Scientist: The target is a DNA-binding response regulator from Chloroflexota, possibly just one domain of it, and the binder is a 92-residue minibinder.

Target: MSDANIHPKILVIDDDPAQCDMIAETLSAEGYRVRKANSGAEGLELFKADPPDMVVVDFAMPAMNGIEFVTAMRAIETRRTLVLMVAGYAQGFLAALDVSGGVDSYLIKPILKHDLLARVADLFAGRF

Starting design: GEIPATVKVTDPEGEKTYTGTLVIESTSNLPKYILSKAKLTVKIDGVEKEADAMIGIPKDPKKDKPLAAVENPDPKIDIEIPNFSPDGNPPQ

Predicted starting complex, target first:
């Protein structure tokens, strides 16, 4: 555990409510404390109110895409928050866009539950 | 406008190249890129196919290259836009 809480906090941000719910339910069933947002703007408001240990954020969102969200989040965080980005685009493309290194890992759609759980566990264990 | 693009499709049986067009739908201003959502249209064996795509134009072209990618839900197929050029000409 990197802090005193026994259940890490995860904020899931995805404009598709069904996908957001599926990711959140998968992580909650594993024992994580999960909150949901259906836009980047809502995600920033929740982040400010109760900063999570990790953000799971979709790339292709209207109005504020996942890279824009991470850029804004990094500007207001008080400690490094882990970022797992979900996308239907190749990881190399996403990594090239994120030249600042604001994204810690990627999960390429279609999302398999075991891959999600393994990636989240690896990130919390410091395996990027 | 329409931007011509070379589209490379790789599946278990091989690799084929097609000509497609990109039409910009919206644009975002990222720190180091101007990112555009686009619709890719490609004609394959007389049939027109559409896909969602993204185009990244670097703000400093001396440091970074233009990027393009296609949203691809089929893990058995690799769809690429190699050597993307925002003016429609292949880079040299």
């Amino acid at each position: 555990m990197s802090d005193a809480n026994i259940h890490p906090k995860i904020l899931v941000i995805d404009d598709d409510p069904a996908q957001c719910d599926m990711i959140a339910e998968t992580l909650s069933a594993e024992g994580y404390r999960v909150r949901k947002a259906n836009s980047g703007a809502e995600g920033l408001e929740l982040f400010k109110a109760d900063p999570p240990d990790m953000v799971v954020v979709d790339f292709a969102m209207p109005a504020m895409n996942g890279i824009e969200f991470v850029t804004a989040m990094r500007a207001i965080e008080t400690r490094r928050t882990l970022v797992l980005m979900v996308a239907g685009y190749a990881q190399g493309f996403l990594a090239a866009l994120d030249v600042s290194g604001g994204v810690d890992s990627y999960l390429i759609k279609p999302i398999l539950k075991h891959d999600l759980l393994a990636r989240v566990a690896d990130l919390f264990a410091g395996r990027f | 406008g329409e931007i011509p693009a070379t589209v490379k499709v790789t599946d278990p049986e091989g690799e084929k190249t097609y000509t497609g067009t990109l039409v910009i739908e919206s644009t975002s201003n990222l720190p180091k890129y101007i990112l555009s959502k686009a619709k890719l249209t490609v004609k394959i064996d007389g049939v027109e196919k559409e896909a969602d795509a993204m185009i990244g134009i670097p703000k400093d072209p001396k440091k970074d290259k233009p990027l393009a990618a296609v949203e691809n839900p089929d893990p058995k197929i690799d769809i690429e836009i190699p050597n993307f050029s925002p003016d429609g000409n292949p880079p040299q």

How does the starting design sit?

Colleague: It lays its strands across a largely hydrophobic patch. Binder Leu35 rests on target Phe59 and Leu97, Met54 on Phe59, Tyr89 and Phe93, Leu67 on Phe93 and Ala96, and Ala69 on Phe93. Binder Leu30, Lys32 and Tyr33 meet target Ile67, Val99 and Leu97, respectively. In a binder loop, Glu71 lies against target Gly88 and Tyr89, while Asn72 makes a backbone-to-backbone hydrogen bond with Gly88.

All structures and outcomes here come from computer prediction, not from measurement. Each design is compared with the template, the best design so far.

Scientist: What happens with Leu35Phe + Glu71Met in the binder?

Colleague: The modelled interface deteriorates sharply, and no reliable pose emerges. Leu35, on the third strand, fits against target Phe59 and Leu97, where a rigid ring may be too bulky. Methionine also removes the loop's charge beside target Tyr89, so either swap could be responsible.

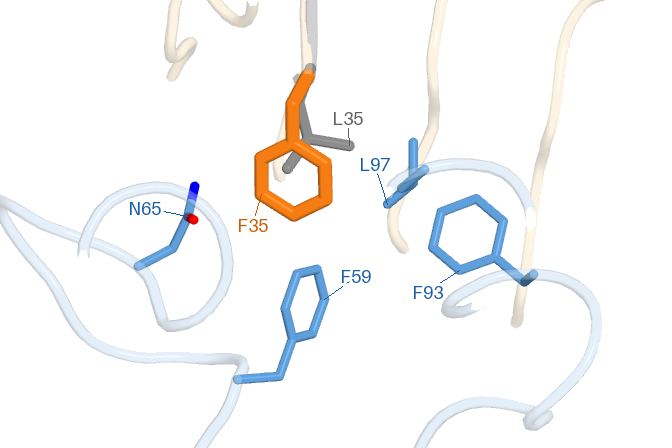
Leu35Phe is overlaid on the template's pose near target Phe59 and Leu97, with the old side chain gray, the new one orange and target residues blue. Only one of the repeated predictions is pictured each time, with dashes for its possible hydrogen bonds; the text counts only contacts that most of the models share.

Scientist: And Ala53Met + Met54Lys, on the fourth strand?

Colleague: The modelled interface deteriorates badly, leaving the binder's position uncertain. Ala53 only grazes target Tyr89, but Met54 sits among the target's aromatic rings. Lysine would bring a charge there that is costly to shield from water, which is a plausible cause.

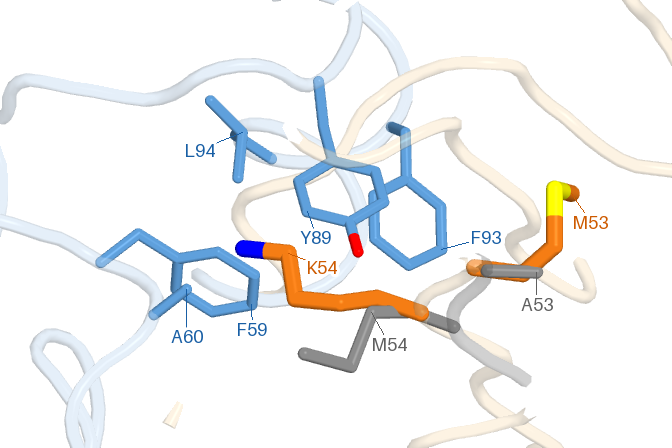
Met54Lys + Ala53Met is overlaid on the template's pose near target Phe59, Tyr89 and Phe93.

Scientist: What about Ala53Tyr + Met54Phe at the same positions?

Colleague: Again the modelled interface deteriorates steeply, with no dependable pose. Phenylalanine looks chemically suited to target Phe59, Tyr89 and Phe93, but it arrives with a much larger neighbour at 53. The pair may be hard to accommodate, and neither can be judged alone.

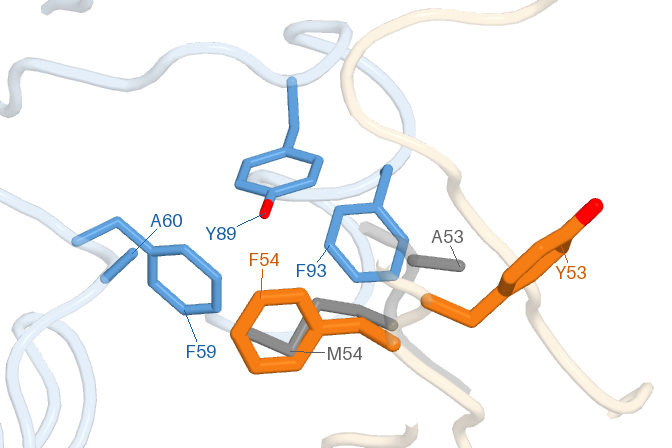
Met54Phe + Ala53Tyr is shown with target Phe59, Tyr89 and Phe93.

Scientist: How does Met54Tyr + Asp64Phe fare?

Colleague: The modelled interface plainly deteriorates, and the placement is unreliable. Tyrosine replaces a flexible chain against the target's rings, while phenylalanine replaces a charged loop residue that has no consistent target contact. Those contacts don't tell us which swap matters.

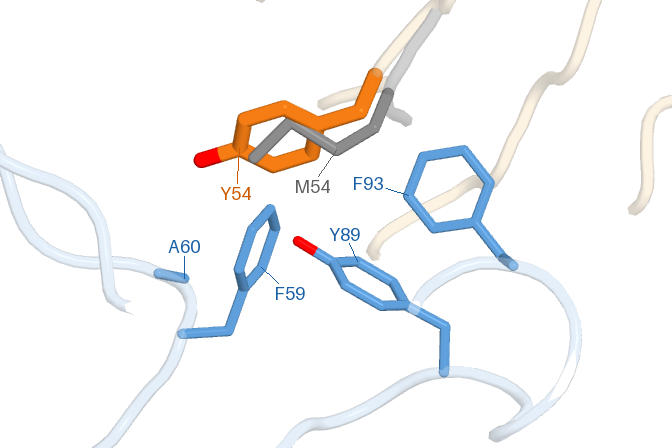
Met54Tyr is shown with target Phe59, Ala60, Tyr89 and Phe93.

Scientist: What comes of Lys32Leu + Leu35Ala?

Colleague: A large deterioration of the modelled interface, with no settled pose. Alanine probably leaves a gap where Leu35 reaches target Phe59 and Leu97. The loop also loses the long, charged Lys32 beside target Val99, which may contribute.

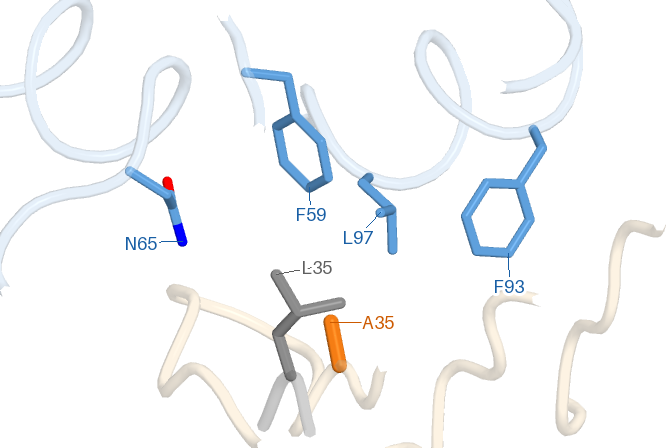
Leu35Ala is shown with target Phe59, Phe93 and Leu97.

Scientist: Suppose the swaps are Leu35Gln + Ala68Val.

Colleague: The modelled interface deteriorates heavily, and the binder cannot be placed with confidence. Glutamine is near leucine in size, but its amide needs hydrogen-bond partners that the side chains of target Phe59 and Leu97 cannot supply. Valine meanwhile adds bulk on the fifth strand, where Ala68 just brushes target Phe93.

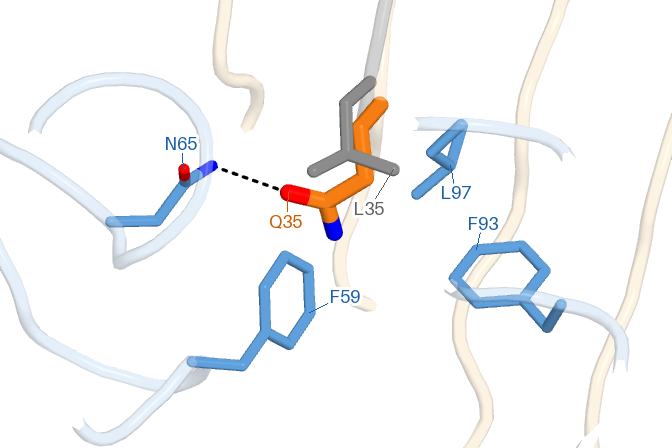
Leu35Gln is shown with target Phe59, Asn65 and Leu97.

Scientist: What does Ser28Thr + Glu71Asp do?

Colleague: The modelled interface deteriorates sharply, though both swaps are conservative, and no trustworthy pose remains. Aspartate keeps the charge but may be too short to lie along target Gly88 and Tyr89. Threonine adds a branch on the second strand, where Ser28 lightly touches target Asn65 and Glu68.

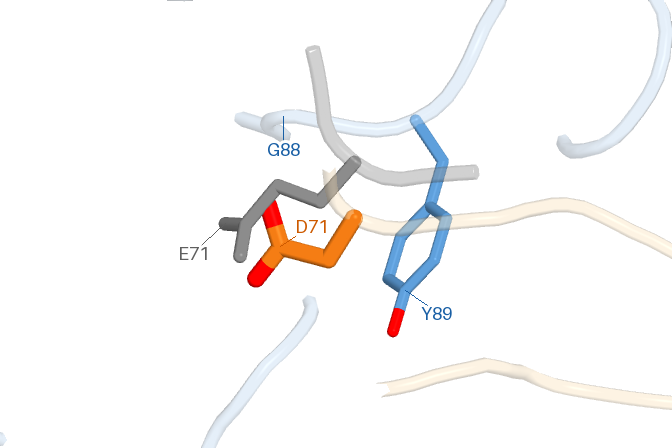
Glu71Asp is shown with target Gly88 and Tyr89.

Scientist: And Lys32Gln + Glu71Leu, both in loops?

Colleague: Here the modelled interface deteriorates greatly, and the pose becomes uncertain. Each swap removes a charge, Lys32's beside target Val99 and Glu71's beside target Tyr89. These edge positions may suit long chains that pack with their stems and leave a charged tip in water.

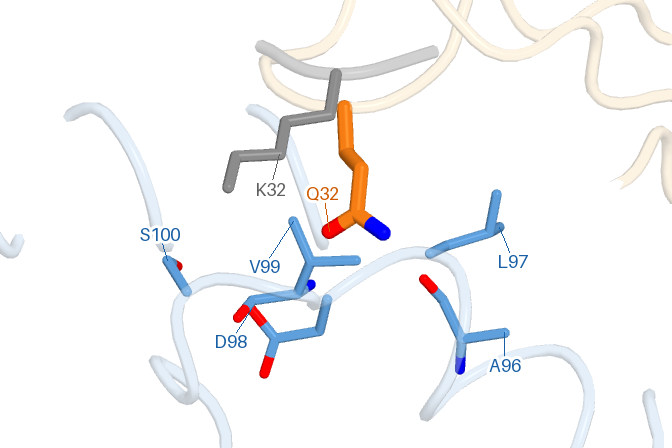
Lys32Gln is overlaid on the template's pose near target Leu97, Asp98 and Val99.

Scientist: How about Ala51Arg + Met54Tyr?

Colleague: The modelled interface improves greatly, and this design becomes the template. Tyr54 keeps methionine's contacts with target Phe59, Tyr89 and Phe93 and also reaches Ala60, while binder Ala69 now meets Tyr89. A broad ring plausibly fills this aromatic site better. Position 51, on the same strand, has no consistent target contact before or after. Still, tyrosine fares poorly alongside Asp64Phe, so its partner swap matters and the gain belongs to the pair.

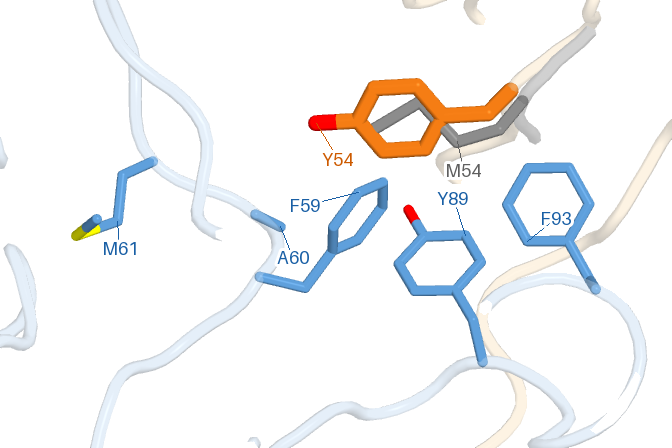
Met54Tyr is shown with target Phe59, Ala60, Tyr89 and Phe93.

Scientist: On that template, what about Lys32Pro + Glu71Met?

Colleague: The modelled interface deteriorates severely, with no credible pose. Proline restricts the backbone and removes the long chain that meets target Val99. Methionine roughly keeps Glu71's reach toward target Tyr89 but lacks its charge, and the two effects can't be separated.

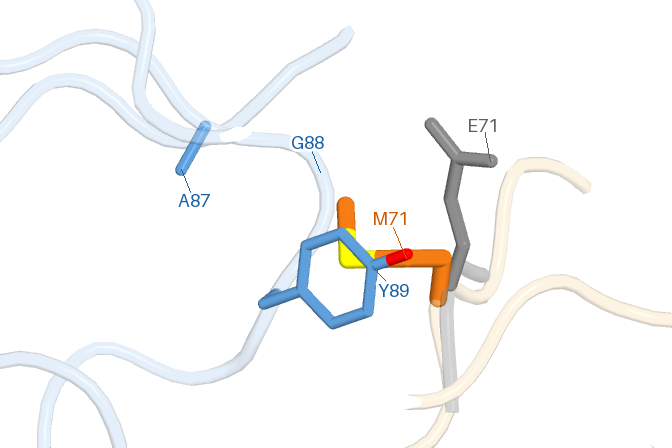
Glu71Met is overlaid on the template's pose near target Gly88 and Tyr89.

Scientist: What is the outcome of Val70Asn + Glu71Tyr?

Colleague: A clear deterioration of the modelled interface. Tyr71 lies against target Gly88 and Tyr89 as glutamate does, and Asn70 skims them as valine does, so the contacts don't explain it. Losing the charge, or losing a strand-favoring valine at the end of the fifth strand, might.

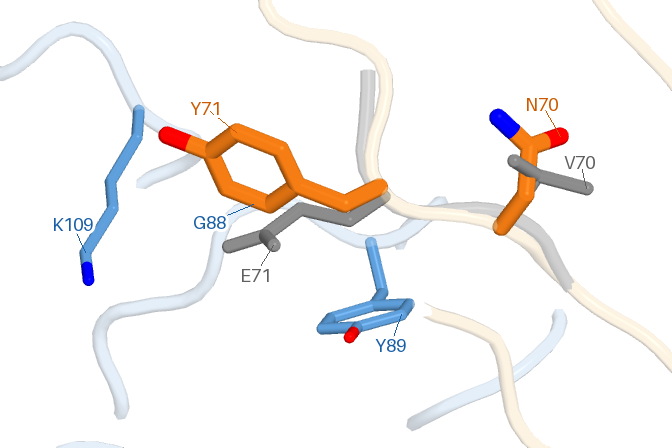
Glu71Tyr + Val70Asn is shown with target Gly88, Tyr89 and Lys109.

Scientist: And with Leu35Met + Tyr54Asn?

Colleague: The modelled interface deteriorates drastically, and the binder has no reliable placement. Small, polar asparagine is unlikely to cover the surface from target Phe59 to Phe93 as tyrosine does. Methionine keeps 35 hydrophobic but changes its shape, and both swaps affect residues that meet Phe59.

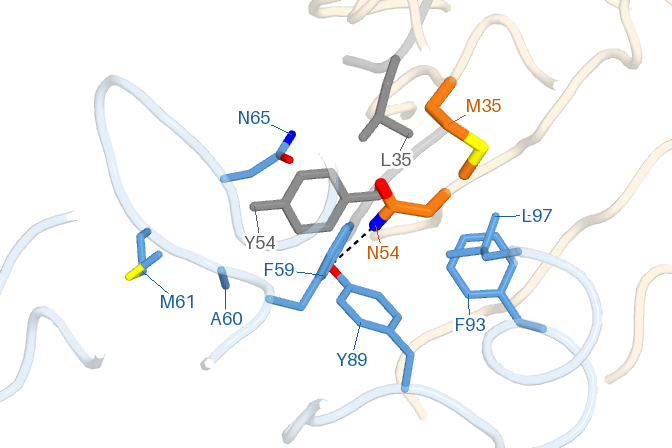
Tyr54Asn + Leu35Met is shown with target Phe59, Tyr89, Phe93 and Leu97.

Scientist: What about Tyr54Met + Ile55Leu?

Colleague: The modelled interface deteriorates by a wide margin. Met54 still meets target Phe59, Tyr89 and Phe93 but loses Ala60, and binder Pro31 loses its contact with target Val99. Leu55 grazes target Phe93, where its neighbourly predecessor, isoleucine, has no consistent contact. Since Arg51 is still present, this supports a role for Tyr54, although the swap at 55 prevents a clean test.

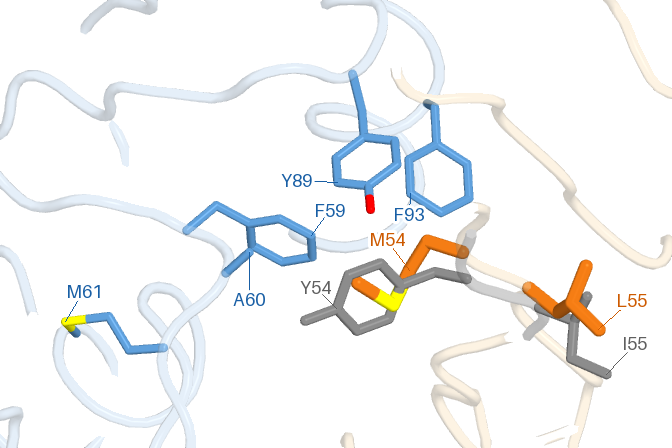
Tyr54Met + Ile55Leu is shown with target Phe59, Ala60, Tyr89 and Phe93.

Scientist: How does Asn72Thr + Pro82Asn compare?

Colleague: The modelled interface is essentially unchanged, so the template stays. Thr72 keeps the backbone bond to target Gly88 and adds a hydrogen bond to that residue's backbone, while loop position 82 remains without a consistent contact. Binder Ser28 gains hydrogen bonds to target Asn65 and Glu68, and Leu35 reaches target Phe93, but Glu71 slips off Gly88. Extra contacts need not mean a better prediction.

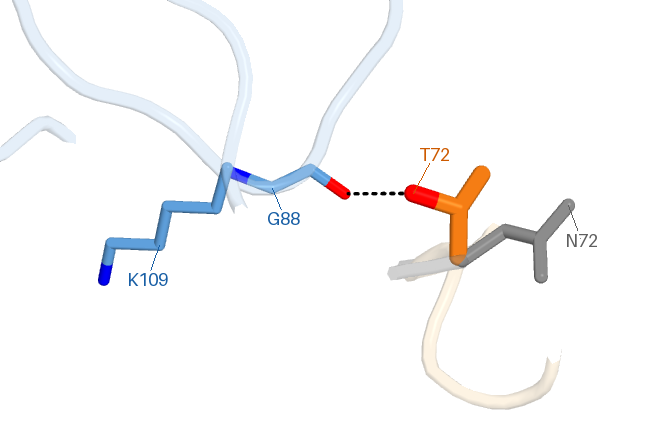
Asn72Thr is shown with target Gly88 and Lys109.

Scientist: What follows from Asp52Ile + Ala69Phe?

Colleague: The modelled interface deteriorates sharply, with no convincing pose. Ala69, on the fifth strand, is already against target Tyr89 and Phe93, so a phenyl ring probably has too little room. Isoleucine also replaces a charged residue at the fringe of Tyr89, which may add to the loss.

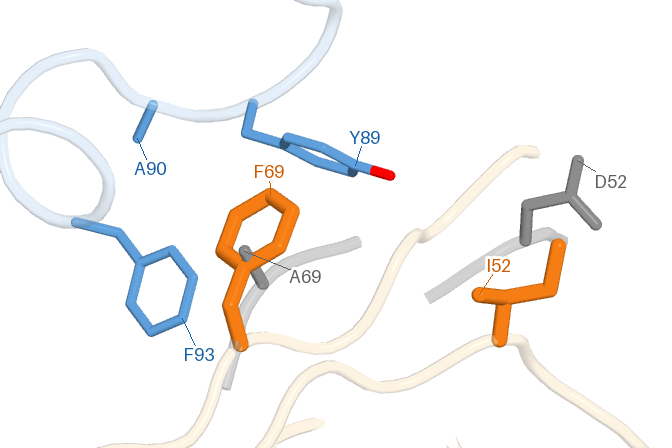
Ala69Phe + Asp52Ile is shown with target Tyr89, Ala90 and Phe93.

Scientist: And Asp52Asn + Pro73Ile?

Colleague: The modelled interface clearly improves, making this the template. Asn52 skims target Tyr89 as aspartate does, now without the charge, and Ile73 gives up proline's faint touch on target Pro110. Binder Ser28 gains hydrogen bonds to target Asn65 and Glu68, while Glu71 loses Gly88. Those shifts also occur with Asn72Thr + Pro82Asn, without benefit, so they don't account for the gain. A neutral fringe or a freer loop might.

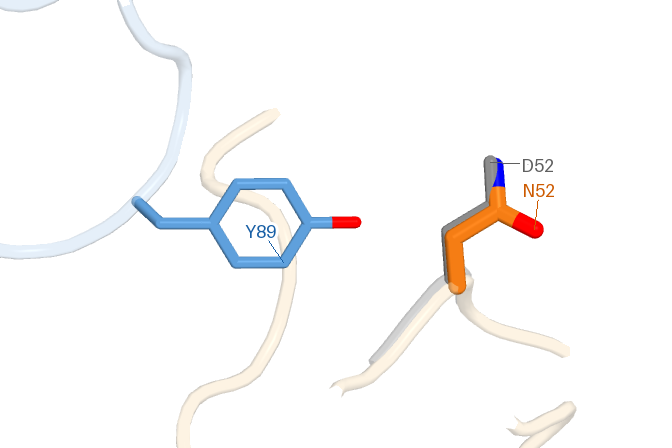
Asp52Asn is shown with target Tyr89.

Scientist: What happens with Leu35Glu + Leu67Phe?

Colleague: The modelled interface deteriorates steeply, and the pose is no longer dependable. Glutamate would put a charge against target Phe59 and Leu97, while phenylalanine may crowd the spot where Leu67, on the fifth strand, meets target Phe93, Ala96 and Leu97. Either could disrupt the hydrophobic centre.

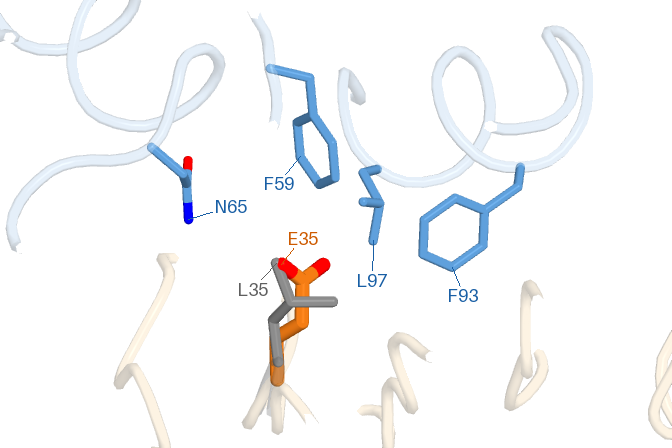
Leu35Glu is overlaid on the template's pose near target Phe59, Phe93 and Leu97.

Scientist: Which design is best overall?

Colleague: The one carrying Ala51Arg + Met54Tyr and Asp52Asn + Pro73Ile. Its modelled interface improves greatly over the start, and its pose is predicted with confidence.

Final design: GEIPATVKVTDPEGEKTYTGTLVIESTSNLPKYILSKAKLTVKIDGVEKERNAYIGIPKDPKKDKPLAAVENIDPKIDIEIPNFSPDGNPPQ

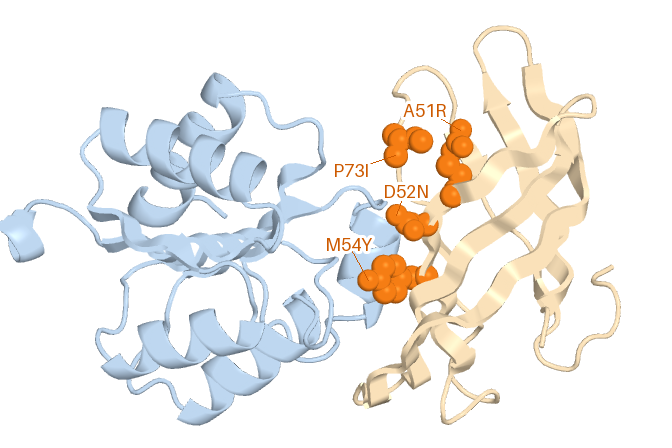
The final complex is shown with the target pale blue, the binder pale orange and the side chains that differ from the start as orange spheres.

Scientist: So what does this target want from a binder?

Colleague: The predictions favor closely fitted hydrophobic side chains over target Phe59, Tyr89, Phe93 and Leu97. On the binder, that means tyrosine at 54, which also reaches target Ala60, leucines at 35 and 67, and a small alanine at 69. Leu30, Pro31 and Tyr33 extend the cover toward target Ile67, Leu97 and Val99.

At the edges, they favor keeping the binder's long, charged Lys32 and Glu71, a small hydroxyl at 28 facing target Asn65 and Glu68, and the backbone bond from 72 to target Gly88, which asparagine and threonine both maintain. Arg51, Asn52 and Ile73 come with the gains but have little or no direct contact.

They disfavor designs with charges or amides at 35 or 54, a smaller or larger residue at 35, or rings at 67 or 69. Because the swaps all come in pairs, each preference at a single position remains an inference.